# A minibinder against the glycine cleavage system H protein

The starting design is an 88-residue helical minibinder that lies against the C-terminal region of its target, a bacterial glycine cleavage system H protein. Every structure and outcome here reflects a computational prediction, not a laboratory measurement.

Target sequence: MSLLPEHLKYALSHEWAQVEDDRIVRVGITDFAQEELGDLVYVTLPKINQHVRANESCATIESVKTASDISSPVSGEIISINQAVLDNPEKINDSAYEAWLFCVKADDLADVEKLLSHTAYQAMITA

Starting design: SYAAMSPEERREYERRIGEGMEHFVRIVLIILKGYKEKGAPREDFERFLRIAEKYKENAEASPFSEEAKRFRISLLDGLLREIREALA

Co-folded model of the target and the binder:
């Protein structure tokens, strides 16, 4: 049984979202996603103050096997990026739910209502 | 793992996955309704079609009981019908 944090919301494209105060949404990739990608070697992140739109690619993550686009689950302005992950992408493999990528100040938290609960995401990734 | 579960644990796990799939289908239907209202491009509907088809294949290949597989497949068939109607 996968250990999905129950307080997070999940995107169809395998990002997790933690809703925090002041419309801030913290974003990372799920443990399922990092397992599928394998050992991560390179990450690009959006720039501070960049506006991103929900479900549009704003970052990339590369493993020894492949590369993948990363989208924000919500539209908004990038207010923070995780430099530690940028410097050491393998932190994502070690603890995906602690290795956040960026924070977005959401234009509208209604975007969160279109994200999956942990039970819905579990059902989606269950073989 | 599922293989290591007792029959009772398997039934409870299957029930929870079924409930999760119900929620997944509701969320996708909400998204599709929004797509229709905003005149989203055909490509966006086709992406959901491919996702739902893949999950149906996964459900068909699942080691779950036949009852649990039929339940998940029924939900996904309903979703597929809605997407196909939107594409028609």
């Amino acid at each position: 049984m996968s250990l999905l944090p129950e307080h997070l919301k999940y995107a169809l494209s395998h990002e997790w979202a933690q809703v925090e105060d002041d419309r801030i949404v913290r974003v990372g990739i799920t443990d399922f996603a990092q397992e599928e990608l394998g050992d991560l070697v390179y990450v690009t992140l959006p720039k501070i103050n960049q506006h991103v739109r929900a479900n549009e690619s704003c970052a990339t993550i590369e493993s020894v096997k492949t590369a993948s686009d990363i989208s924000s689950p919500v539209s908004g302005e990038i207010i923070s990026i995780n430099q530690a992950v940028l410097d050491n992408p393998e932190k994502i493999n070690d603890s995906a739910y602690e290795a956040w990528l960026f924070c977005v100040k959401a234009d509208d938290l209604a975007d969160v209502e279109k994200l999956l609960s942990h039970t819905a995401y579990q059902a989606m990734i269950t073989a | 793992s599922y293989a290591a579960m007792s029959p009772e644990e398997r039934r409870e796990y299957e029930r929870r996955i079924g409930e999760g799939m119900e929620h997944f289908v509701r969320i996708v239907l909400i998204i599709l309704k929004g797509y229709k209202e905003k005149g989203a491009p055909r490509e966006d509907f086709e992406r959901f079609l491919r996702i739902a088809e893949k999950y149906k294949e996964n459900a068909e290949a699942s080691p779950f009981s036949e009852e649990a597989k039929r339940f998940r497949i029924s939900l996904l068939d309903g979703l597929l019908r809605e997407i196909r109607e939107a594409l028609a």

The binder's first helix supplies most of the interface. Its Ile17 and Met21 rest on the target's last helix around Ala123, while its Phe24 meets a hydrophobic patch formed by target Leu12, Leu116 and Met124. Binder His23 hydrogen-bonds to target Ser117, and binder Ile27 and Ile31 lie against target Lys114. The second helix adds Phe48 and Tyr55, and the following loop reaches the target's tail.

## The face of the first helix

The Tyr13→Thr mutant is predicted to bind far more weakly than the starting design, which remains the incumbent, the best design so far. Binder Tyr13 leans on target Met1; with threonine, the binder cannot be placed reliably. That contact alone hardly explains the loss, and threonine's β-branched side chain may also suit the helix poorly.

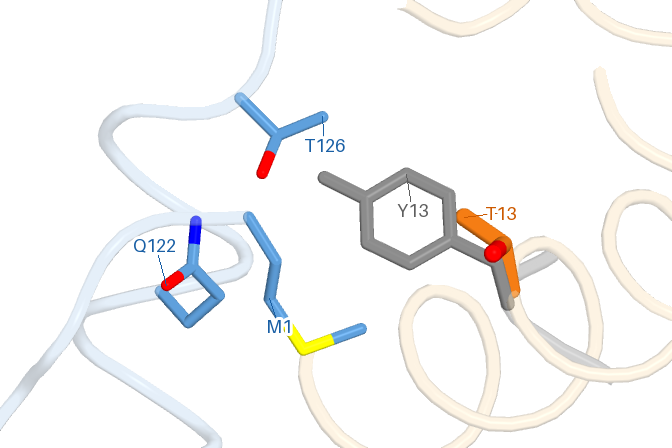
Tyr13→Thr is overlaid on the starting pose, with the old side chain gray, the new one orange, and target Met1, Gln122 and Thr126 blue. Throughout, dashed lines are the polar contacts of just the one model drawn; only those that persist from model to model count as bonds in the text.

His23→Glu, placed in the incumbent, shifts predicted binding strongly for the better. Glutamate keeps histidine's hydrogen bond to target Ser117 and its contact with Ala120, and also bonds to the Ser117 backbone. A carboxylate plausibly suits this spot, where the start of a target helix offers partial positive charge. Elsewhere, among other shifts, binder Lys38 no longer sits near the like charge of target Lys114. The mutation is carried forward.

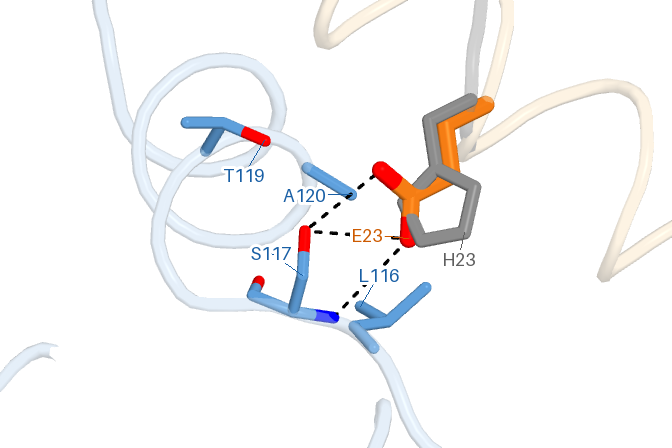
His23→Glu is shown beside target Leu116, Ser117, Thr119 and Ala120.

In the model, Met21→Arg appears to leave the binder far worse at binding, and it is dropped. Methionine sits snugly against target Ala123, whereas arginine only grazes Ala123 and Ala127. Binder Phe24 also loses target Leu116, and contacts with target Met1 disappear. A charged group is probably a poor partner for this small nonpolar surface.

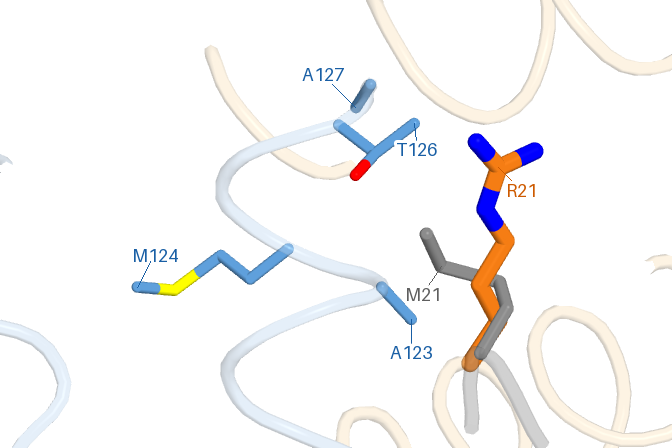
Met21→Arg is shown with target Ala123, Met124, Thr126 and Ala127.

## Around target Leu12, Lys114 and Ser117

What Phe48→Leu does is boost predicted binding greatly, making this mutant the incumbent. On the binder's second helix, phenylalanine presses against target Leu12, which leucine only brushes. However, binder Ile51 now settles against Leu12, and binder Ser62 regains a hydrogen bond to the target Ala127 backbone, although some other contacts lapse. The smaller side chain may let its neighbors seat better.

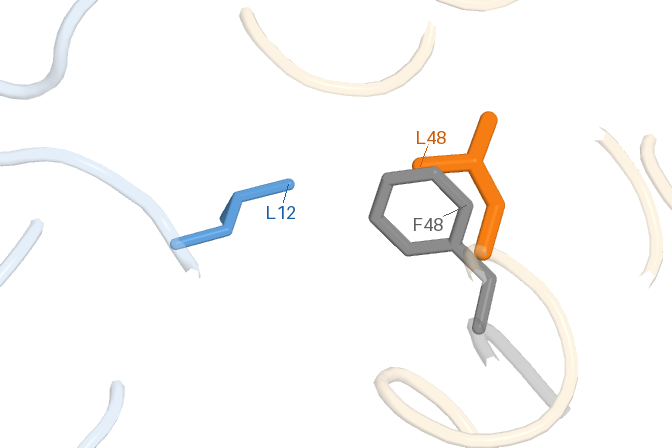
Phe48→Leu is shown next to target Leu12.

For the Glu23→Trp mutant, computed binding is weaker than the incumbent's. The hydrogen bonds to target Ser117 vanish, and the indole makes only glancing contact with target Ala120. Added bulk apparently cannot replace a well-placed hydrogen-bond acceptor, and glutamate stays.

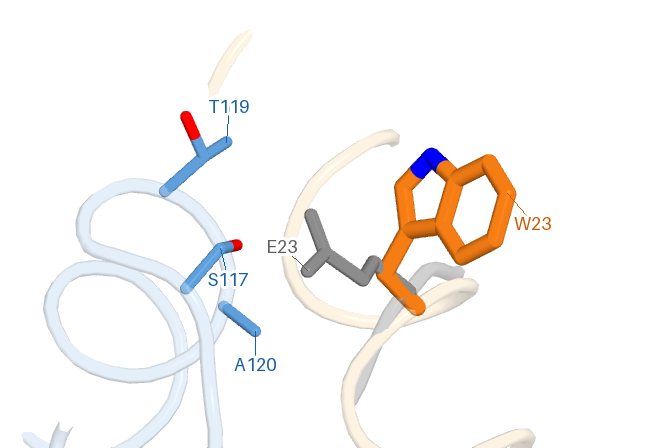
Glu23→Trp is shown with target Ser117, Thr119 and Ala120.

Introducing Glu23→Arg shifts predicted binding sharply for the worse. Where glutamate holds target Ser117 and rests on Ala120, arginine leaves the complex without a dependable arrangement. It reverses the charge and offers donors in place of acceptors, both likely mismatches for the start of a helix.

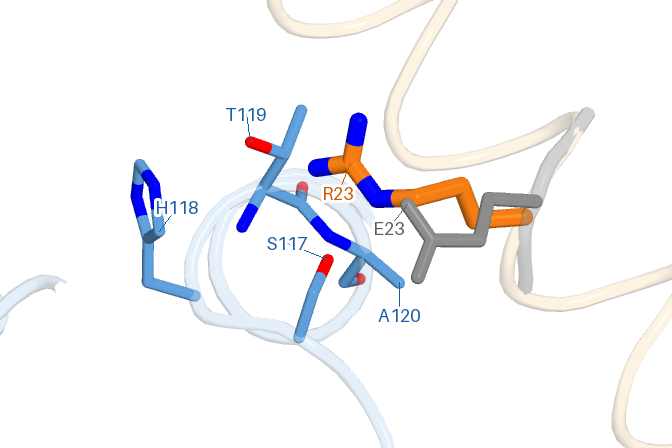
Glu23→Arg is overlaid on the incumbent's pose near target Ser117, His118, Thr119 and Ala120.

As modelled, Ile30→Val leaves the binder about as good at binding as before. This first-helix isoleucine only skims target Lys114, and the shorter valine has no lasting target contact. There seems to be little to lose here, and the incumbent stands.

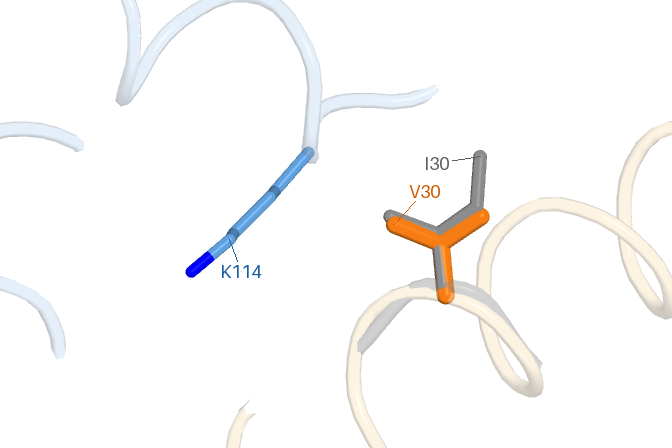
Ile30→Val is shown near target Lys114.

The effect of Phe24→Arg is to reduce predicted binding severely. The binder's phenyl ring spans target Leu12, Leu116 and Met124, and with arginine no trustworthy binding geometry emerges. The likely cause is that a charge must shed water to enter this hydrophobic patch and gets little in return.

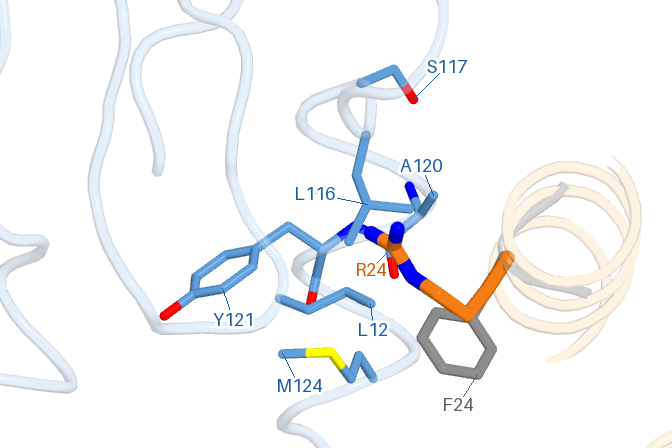
Phe24→Arg is overlaid on the incumbent's pose among target Leu12, Leu116, Ser117, Ala120, Tyr121 and Met124.

The Glu23→Met mutant is expected to bind far more weakly than the incumbent. Methionine has roughly glutamate's reach but lacks the carboxylate that bonds to target Ser117, and the binder's placement becomes uncertain. Together with the histidine, tryptophan and arginine results, this suggests that the acidic group matters more than size. The contacts do not explain why tryptophan costs less than methionine.

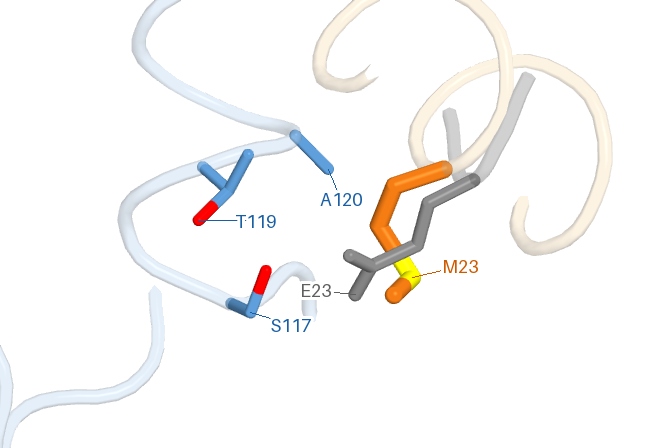
Glu23→Met is overlaid on the incumbent's pose beside target Ser117, Thr119 and Ala120.

## The second and third helices

Gly78→Asp, placed in the incumbent, leaves predicted binding about where it was. Neither residue at this third-helix position keeps contact with the target, so the new charge presumably has nothing there to attract or repel. Glycine is retained.

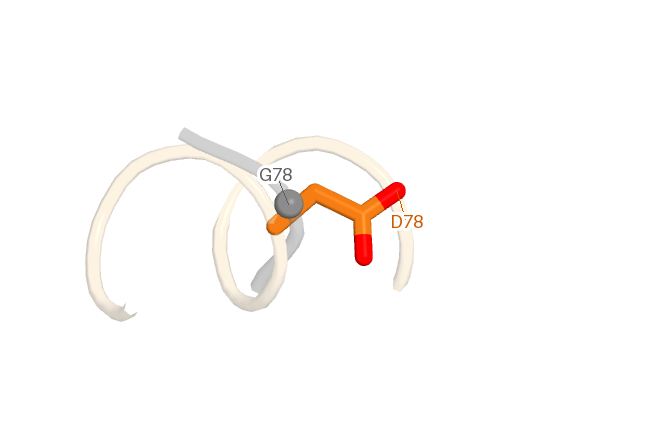
Gly78→Asp is shown with no target residue close enough to be drawn.

In the model, Tyr55→Ala appears to make the binder better at binding, and it is carried forward. The second-helix tyrosine hydrogen-bonds to target His14 and lies against Met124, while alanine keeps only a light touch on Met124. Binder Asn58 gains a hydrogen bond to the Met124 backbone, as binder Tyr13 and Phe64 ease away from target Thr126. Removing the ring may allow a fit that outweighs the contacts surrendered.

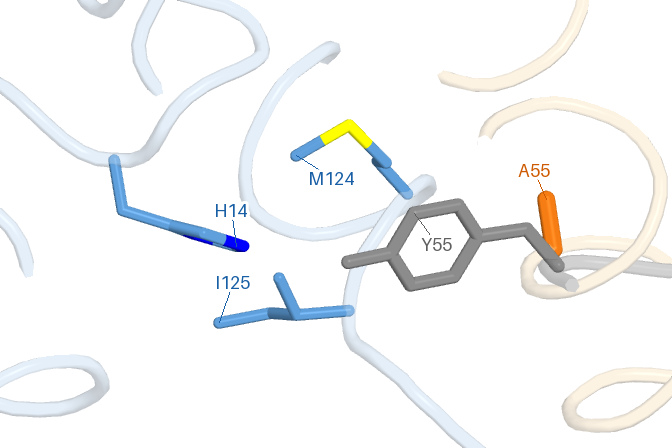
Tyr55→Ala is shown with target His14, Met124 and Ile125.

## Beside target Lys114 and the C-terminal tail

What Ile31→Val does is leave computed binding essentially as it was. In the incumbent, this first-helix isoleucine only brushes target Leu12 and Lys114, and valine still brushes Lys114. The missing methyl group seems to contribute little, and the mutation is not kept.

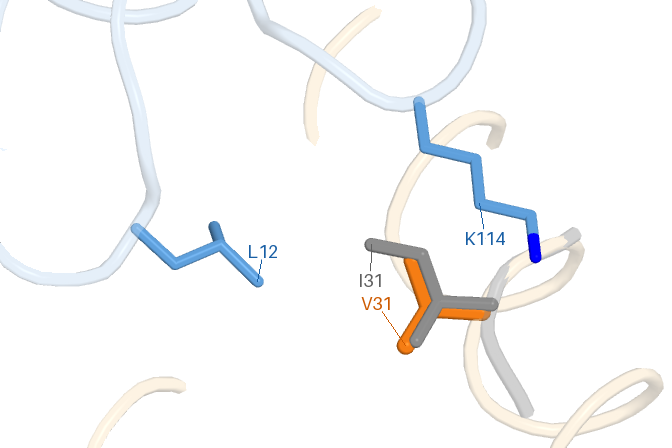
Ile31→Val is shown with target Leu12 and Lys114.

Predicted binding of the Phe64→Val mutant is on par with that of the incumbent, which stays. In the binder's loop, phenylalanine grazes target Thr126 and Ala127, while valine makes no consistent contact. Nearby hydrogen bonds to the target backbone rearrange, perhaps in compensation: binder Asn58 adds Ile125 as a partner, and binder Arg72 trades Ala127 for Ala123.

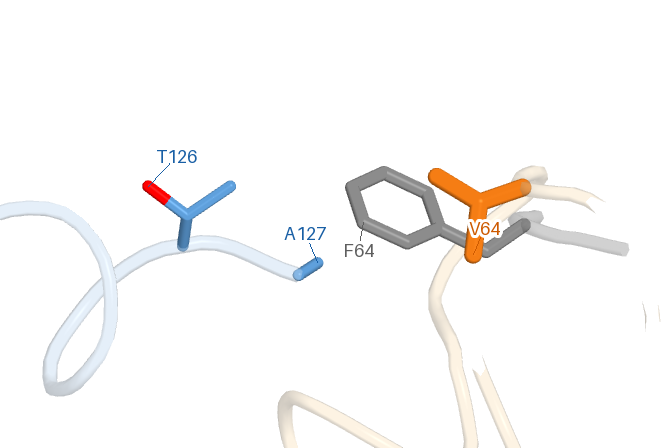
Phe64→Val is shown near target Thr126 and Ala127.

## Along the target's last helix

Placing Gly20→Leu in the incumbent shifts predicted binding very unfavorably. This first-helix glycine lies just within reach of target Thr119, Ala120 and Ala123; with leucine, the model finds no convincing way to seat the binder. The helices probably approach too closely to admit a large side chain, so light contact need not mean spare room.

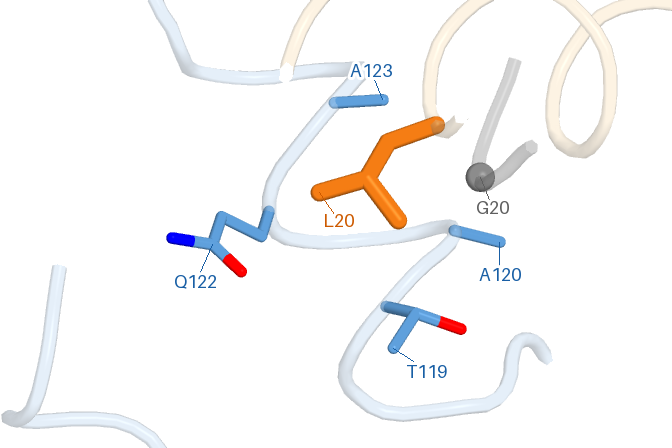
Gly20→Leu is overlaid on the incumbent's pose against target Thr119, Ala120, Gln122 and Ala123.

As modelled, Tyr13→Leu leaves the binder no better or worse at binding, and tyrosine stays. By now binder Tyr13 only skims target Gln122 and Thr126, and leucine holds no steady contact. Leucine favors a helix more than threonine does, which could explain their different outcomes, but the two are tested in different backgrounds.

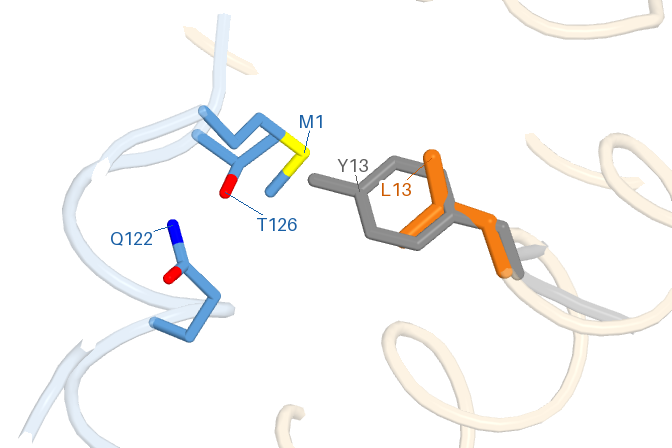
Tyr13→Leu is shown with target Met1, Gln122 and Thr126.

The effect of Ile17→Leu is to leave predicted binding much as it was, so the incumbent is unchanged. Both isomers nestle against target Gln122, Ala123 and Thr126. At the target's tail, hydrogen bonds from binder Ser62 and Arg72 to Ala127 give way to packing by binder Ser62 and Phe64. Position 17 seems indifferent to where its aliphatic side chain branches.

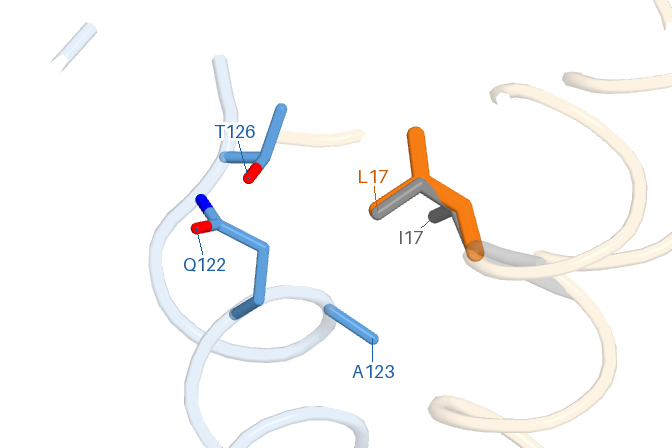
Ile17→Leu is shown against target Gln122, Ala123 and Thr126.

## The interface as a whole

The best design is His23→Glu/Phe48→Leu/Tyr55→Ala. It is predicted to bind far better than the starting design, and its interface is modelled with confidence.

Final design: SYAAMSPEERREYERRIGEGMEEFVRIVLIILKGYKEKGAPREDFERLLRIAEKAKENAEASPFSEEAKRFRISLLDGLLREIREALA

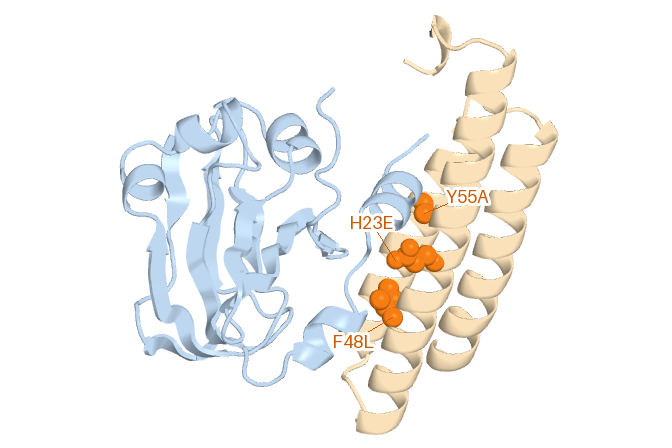
The final complex is shown with the target pale blue, the binder pale orange, and side chains that differ from the start as orange spheres.

The predictions favor a nonpolar face on the binder's first helix: isoleucine or leucine at 17 and methionine at 21 against target Ala123, and phenylalanine at 24 over target Leu12, Leu116 and Met124. Binder Ile27, Val28 and Ile51 extend this packing, while binder Asn58, Ser62 and Arg72 hydrogen-bond to the target's C-terminal backbone, although these supporting positions are untested.

Beside that face, the predictions favor glutamate at binder position 23 to engage target Ser117, and glycine at 20 where the helices meet. On the second helix they prefer leucine at 48 and alanine at 55 to the original aromatic rings. Binder positions 30, 31, 64 and 78 tolerate the mutations tried without gaining from them. The predictions argue against arginine at 21 or 24, bulk at 20, loss of the carboxylate at 23 and, at least in the starting design, threonine at 13.